# Designing a small binder for AcpK, one change at a time

Our target is AcpK, a bacterial acyl carrier protein involved in polyketide biosynthesis. The site is mostly helical, with some loop at its edges, and it mixes acidic side chains with hydrophobic ones. Everything we say about structures and binding is inferred by computation, and none of it has been observed in an experiment.

Here is the target: MTVDDIRSLIEQAVRQVVPGIGERRIDASDSLEALGADSMDRADIVMDVLAGMQLRVPLVETFGPRDIGELATRLHALSGQSAQRRG

And here is our starting design, a 65-residue minibinder: SEVEEIVEEAIELIREAPSEEAEEHIAPLALEEAKKAGASEEEVEEVKQILRKALREAKAVRESQ

Predicted structure:
């Protein structure tokens, strides 16, 4: 699953979770907060994306990214760590 | 119930949090725990409303200081 695929999952989740988002354009430089997501909405968005990635990581590992692009990059990196082999 | 215990702990942690930023991290983690404990979609919506209220109350207390 690519960073672009993850970004698409994030956008889909934002449209489902954030009230009043409608047809607003969602850019990688947007923060979830700027799109109108409160902390509960952000939790829902990230958990929905993690489910779509079939990734089981603690939510706390996803904290830090400031916009959708950074979030997608972080989730992509976490997916690599979750699949990590010994050695 | 396990969901109720998770929410009660989160409310206490939010009230004791040292900053608004810390409060806003506690609530997402509590929601994650509630979902892992098997909360239904209806329970999840109730948990969100309860936690949003707790966050608003904590902010109001902070501003009154």
């Amino acid at each position: 699953m690519t960073v672009d695929d993850i970004r698409s999952l994030i956008e889909q989740a934002v449209r489902q979770v954030v009230p009043g988002i409608g047809e607003r354009r969602i850019d990688a430089s947007d923060s979830l907060e700027a799109l109108g997501a409160d902390s509960m909405d952000r939790a829902d968005i990230v958990m929905d994306v993690l489910a779509g990635m079939q990734l089981r990581v603690p939510l706390v590992e996803t904290f830090g990214p400031r916009d959708i692009g950074e979030l997608a990059t972080r989730l992509h990196a976490l997916s690599g760590q979750s699949a990590q082999r010994r050695g | 119930s396990e969901v109720e215990e998770i929410v009660e702990e989160a409310i206490e942690l939010i009230r004791e949090a040292p900053s608004e930023e810390a409060e806003e991290h506690i609530a997402p983690l509590a929601l994650e725990e509630a979902k892992k404990a098997g909360a239904s979609e209806e329970e999840v919506e109730e948990v969100k409303q309860i936690l949003r209220k707790a966050l608003r109350e904590a902010k109001a207390v902070r501003e009154s200081q």

On the target, the acids D38, D41, D44 and D48 are interspersed with S39, M40, R42, A43 and M47. Further along the chain, L59, V60 and F63 add hydrophobic surface. The binder faces all this with its second and third helices.

Each candidate is made from the best design so far, which we call the parent, and is compared with it.

## 1. K35R

With K35R in place, the binder is predicted to underperform the parent. K35, on the binder's second helix, forms a salt bridge with the target's D44 and rests against M47. Arginine keeps the positive charge, yet makes no lasting contact, and the binder's E32 also loses its packing against M47. It seems that in this parent the larger charged group cannot settle where lysine does.

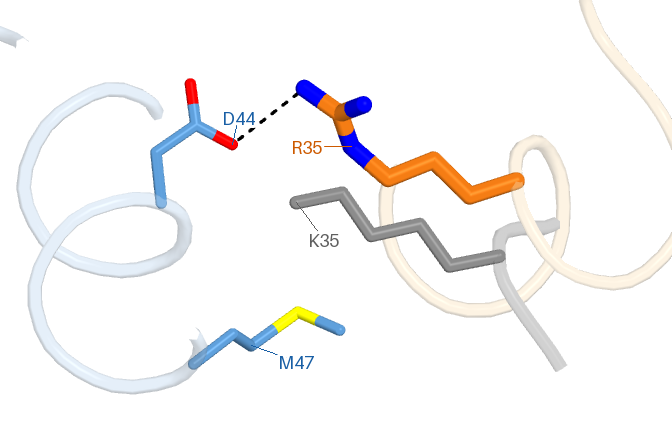
K35R with the target's D44 and M47, showing the old side chain in gray, the new one in orange and the target's residues in blue. In every panel, a dashed line is a polar contact in that particular model; the description keeps to bonds found in a majority of the models.

## 2. R52I

R52I is a large predicted loss for binding. From the third helix, R52 pairs with the target's D38 and D41 and lies against M40. With isoleucine there, the model cannot place the binder reliably. Isoleucine could suit a methionine neighbour, but it offers the aspartates no charge, which probably matters here.

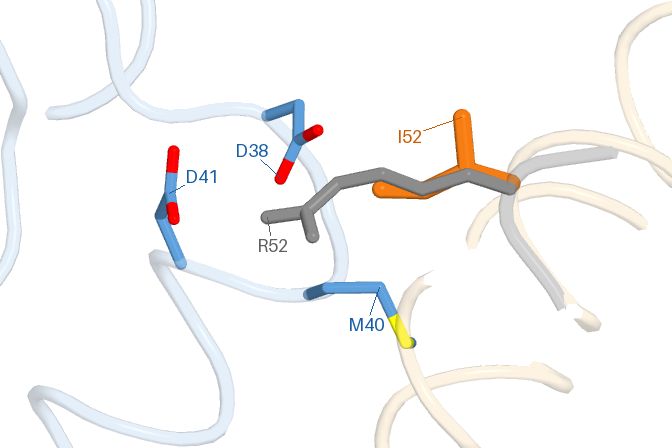
R52I laid onto the parent's pose, with the target's D38, M40 and D41.

## 3. L29V

After L29V, the binder is expected to hold the target about as tightly as the parent does. L29, on the second helix, touches the target's V60 and F63. The shorter valine keeps only F63, and the salt bridge from the binder's E24 to the target's R42 also goes. This parent appears to tolerate those losses, but with no advantage we keep leucine.

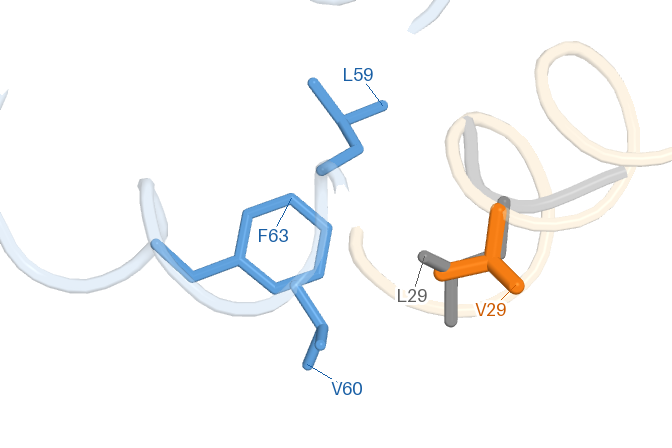
L29V beside the target's L59, V60 and F63.

## 4. R52N

With R52N, the modelled binder falls far short of the parent. No dependable pose emerges to replace the one in which arginine meets the target's D38, M40 and D41. Asparagine can form hydrogen bonds, but it is short and neutral, so polarity alone does not seem to be enough.

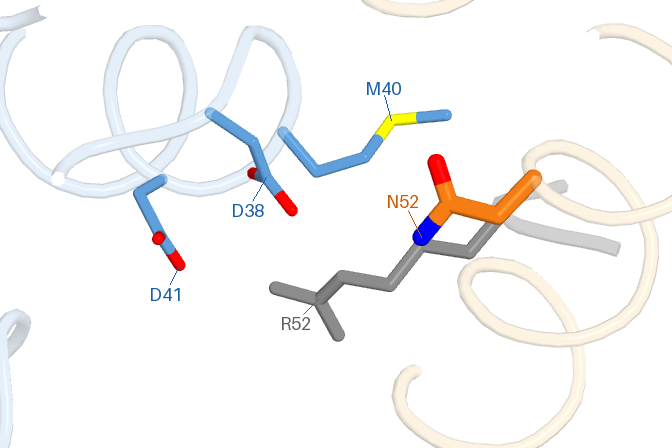
R52N with the target's D38, M40 and D41.

## 5. A27L

A27L comes at a heavy cost to predicted binding. A27, on the second helix, only grazes the target's S39 and M40, so you might see an opening for a bigger hydrophobic group. Yet the leucine version has no convincing docked arrangement. Perhaps the helix passes so close to the target that there is little room to fill.

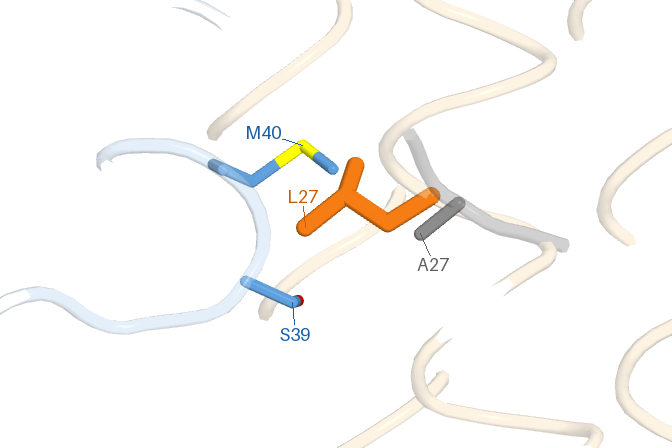
A27L overlaid on the parent's pose, next to the target's S39 and M40.

## 6. R52Y

After R52Y, the binder's computed grip is far looser than the parent's, and its position on the target becomes uncertain. Tyrosine has size, a ring that could lie on the target's M40, and a hydroxyl that could donate a hydrogen bond. What it lacks, like isoleucine and asparagine, is a positive charge for D38 and D41, and that is the simplest explanation for all three results.

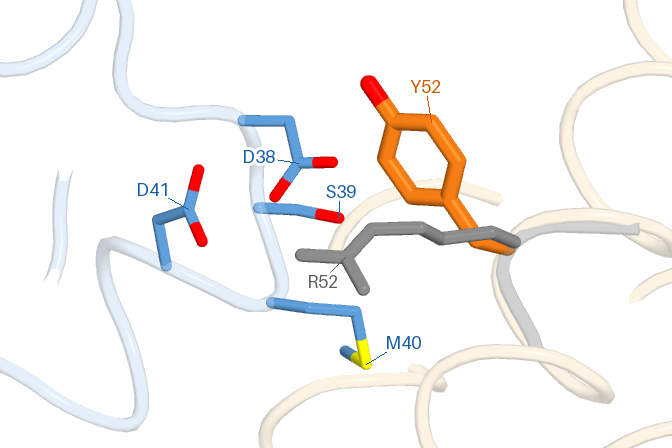
R52Y laid onto the parent's pose, with the target's D38, S39, M40 and D41.

## 7. E32K

With E32K in place, the binder is predicted to do far worse than the parent. E32, on the second helix, leans on the target's M47 and L59 and hydrogen-bonds to the backbone of L59. The lysine version yields no trustworthy complex. A carboxylate can accept a hydrogen bond from a backbone NH, while lysine's charged amine cannot. So even on an acidic target, this particular spot seems to call for an acceptor.

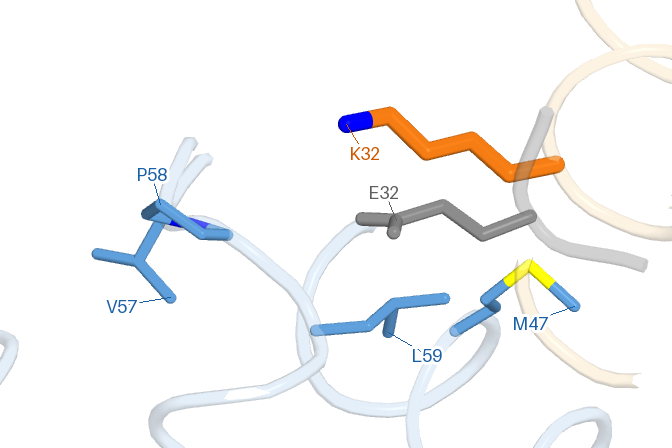
E32K with the target's M47, V57, P58 and L59.

## 8. K48R

K48R is a major setback for computed binding. K48, on the third helix, lies along the target's M40 and forms a salt bridge with D44. Arginine preserves the charge, but the model no longer finds a clear way to dock the binder. Its broad, flat tip may fit poorly here, though we have no new contacts with which to check that idea.

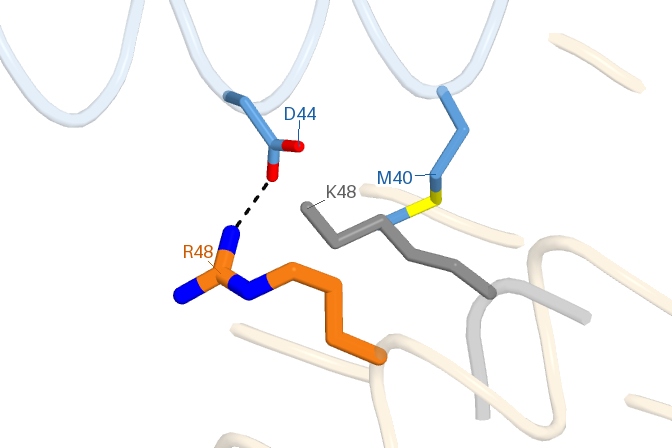
K48R beside the target's M40 and D44.

## 9. A27V

After A27V, the binder is expected to hold on much more loosely than the parent. Alanine's light touch on the target's S39 and M40 again gives way to an unresolved pose. Valine is smaller than leucine, but it branches close to the backbone and is less at home in a helix. Taken together, the two changes suggest that this position needs to stay small.

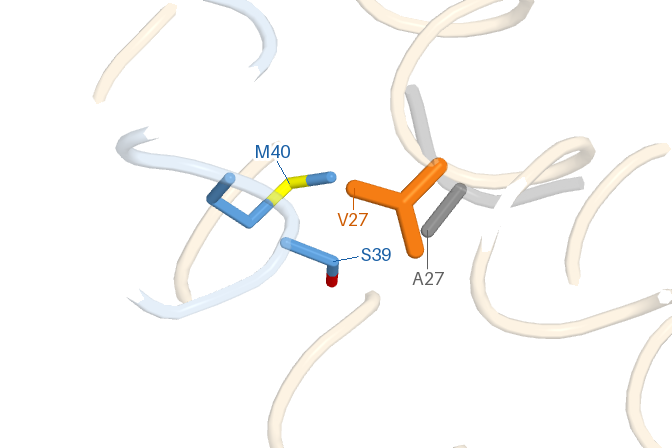
A27V overlaid on the parent's pose, next to the target's S39 and M40.

## 10. L31E

With L31E, the binder trails the parent by a wide margin in the predictions. L31, on the second helix, makes hydrophobic contact with the target's M47, and the glutamate version cannot be positioned with any assurance. We are probably paying both for removing a greasy partner from methionine and for putting a negative charge near the target's D44.

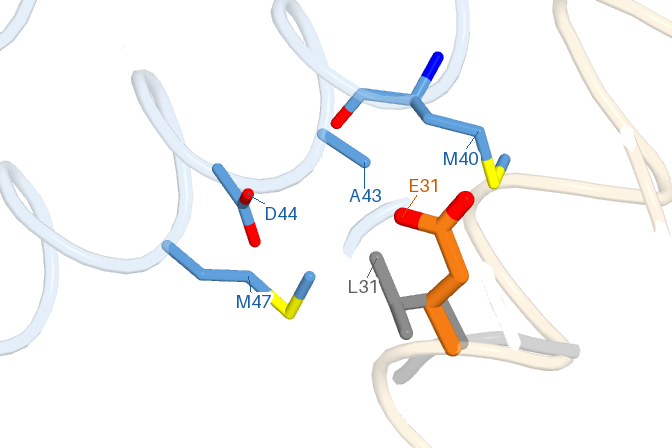
L31E with the target's M40, A43, D44 and M47.

## 11. E41K

E41K is a large predicted gain for binding, and this candidate becomes the parent. Position 41 is on the binder's third helix, and neither glutamate nor lysine keeps up any contact with the target.

The differences lie elsewhere. The binder's K35 gains a salt bridge to the target's D48, K48 gains one to the target's D41, and the binder's E23 makes a backbone hydrogen bond with S39. Meanwhile, the binder's P28 loses touch with the target's S39, as L29 does with V60. No direct contact explains the result, but reversing a negative charge plausibly makes the binder a better electrostatic match for this acidic site.

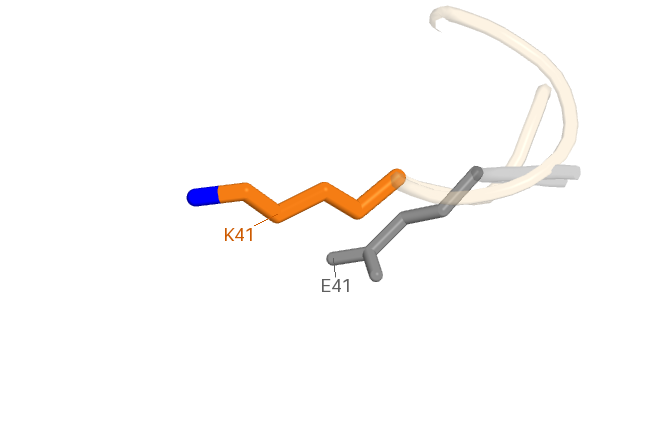
E41K on the binder, with no target residue close enough to be drawn.

## 12. L29V

After L29V on the new parent, the modelled hold on the target is far looser than the parent's. Leucine here sits against the target's L59 and F63, whereas valine merely brushes L59 and V60. The binder's E23 also trades its backbone hydrogen bond with S39 for simple packing.

Remember that this same change was about neutral earlier, when valine still reached F63. Shortening the side chain may be tolerable only while that contact survives.

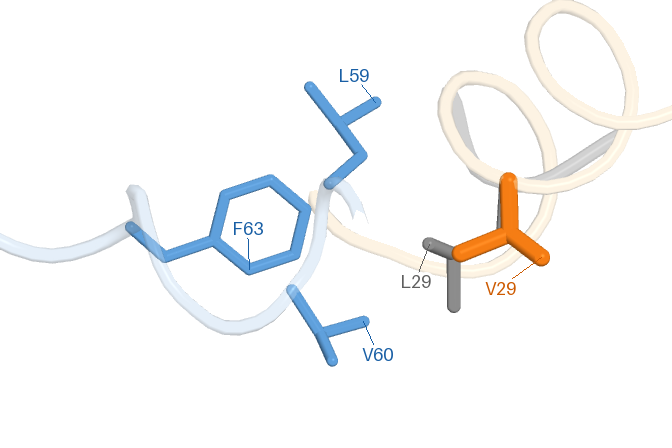
L29V in the E41K background, with the target's L59, V60 and F63.

## 13. K35R

With K35R added to E41K, the binder is predicted to outbind the parent, and we carry both changes forward. Lysine already pairs with the target's D44 and D48 and rests on M47. Arginine keeps all of that and adds a hydrogen bond to the backbone of D44, a natural use of its branched, donor-rich tip.

In the starting design, this very change lost contact with the target. E41K may have adjusted the fit enough for arginine to engage, so a change has to be judged in its context.

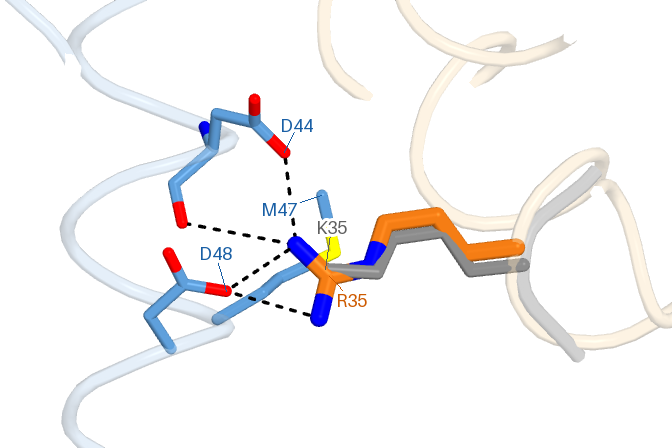
K35R in the E41K background, with the target's D44, M47 and D48.

## 14. E12R

E12R is a loss for predicted binding. Position 12 is on the binder's first helix and has no persistent contact with the target, before or after. The salt bridge between the binder's E24 and the target's R42 disappears, but the contacts do not tell us why. Making the binder more positive is evidently no guarantee of a better prediction.

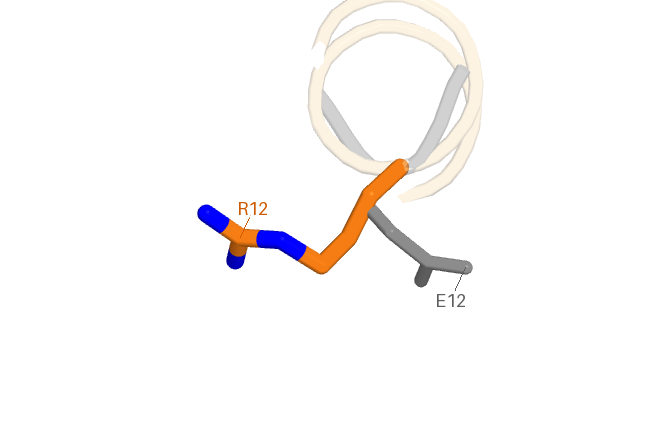
E12R on the binder, with no target residue near enough to appear.

## 15. P28M

After P28M, the binder is expected to hold the target more tightly than the parent does, so it becomes the parent in turn. The proline, on the second helix, touches only the target's M40 at this stage. Methionine leaves M40 and spreads across S39, R42, A43 and F63.

Around it, the binder's E24 picks up packing on the target's S39 but gives up its salt bridge to R42. The binder's E23 loses its backbone hydrogen bond with S39, and L29 comes away from the target's L59. The broader coverage from a long, flexible side chain probably outweighs these losses. Replacing proline also restores a backbone NH, which may steady the helix.

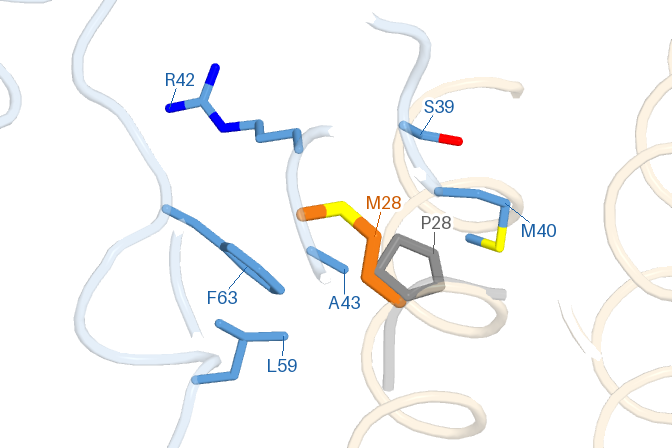
P28M with the target's S39, M40, R42, A43, L59 and F63.

## 16. R52K

With R52K in place, the binder is computed to underperform the parent, so arginine stays. Lysine keeps the salt bridge to the target's D38 and the packing on M40, but misses D41. The binder's K48 also loses its salt bridge to the target's D41 and its packing on D44, although E24 regains its pairing with the target's R42.

The penalty is milder than those of the uncharged replacements, which were made on an earlier parent. Charge probably does much of the work, with arginine's wider tip letting it span both aspartates.

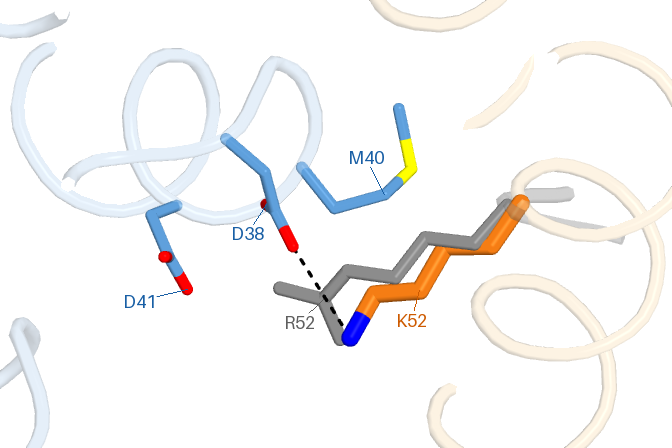
R52K with the target's D38, M40 and D41.

## What AcpK wants from a binder

The best design overall carries P28M/K35R/E41K: SEVEEIVEEAIELIREAPSEEAEEHIAMLALEEARKAGASKEEVEEVKQILRKALREAKAVRESQ

It is predicted to bind far better than the starting design, and its interface is modelled with confidence.

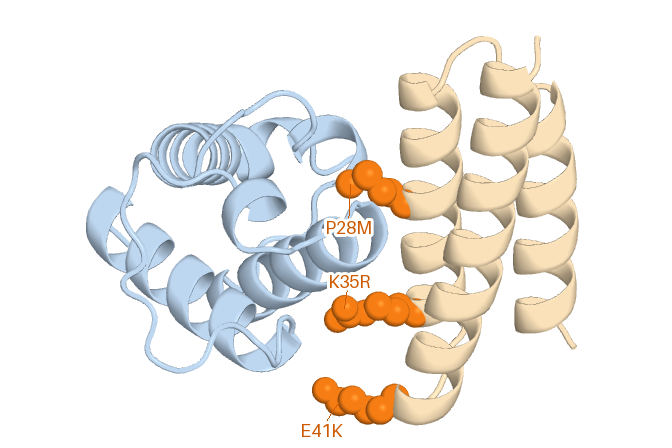
The whole final complex, with the target in pale blue, the binder in pale orange and the side chains that differ from the start as orange spheres.

The predictions favor positive side chains facing the target's aspartates. On the binder, that means R52 for D38 and D41, K48 for D41 and D44, and R35 for D44 and D48, with each also packing against a target methionine. Arginine at 35 is preferred only once the binder's K41 is present, and K41 itself helps without a steady contact.

They also favor hydrophobic cover beside those charges. The binder's M28 and L29 share the target's F63 with H25, while L31 meets M47 and L51 meets M40, though H25 and L51 were never varied. The binder's E32 supplies an acceptor for the backbone of the target's L59, and a small A27 appears to let the helix lie close to M40.

What the predictions disfavor on the binder is extra bulk at 27, a shorter side chain at 29 once K41 is present, an acid at 31, lysine at 32, arginine at 48 or 12, and any of the replacements tried for R52. The pattern they favor is positive charge of the right shape in the right place, around closely fitted hydrophobic contacts.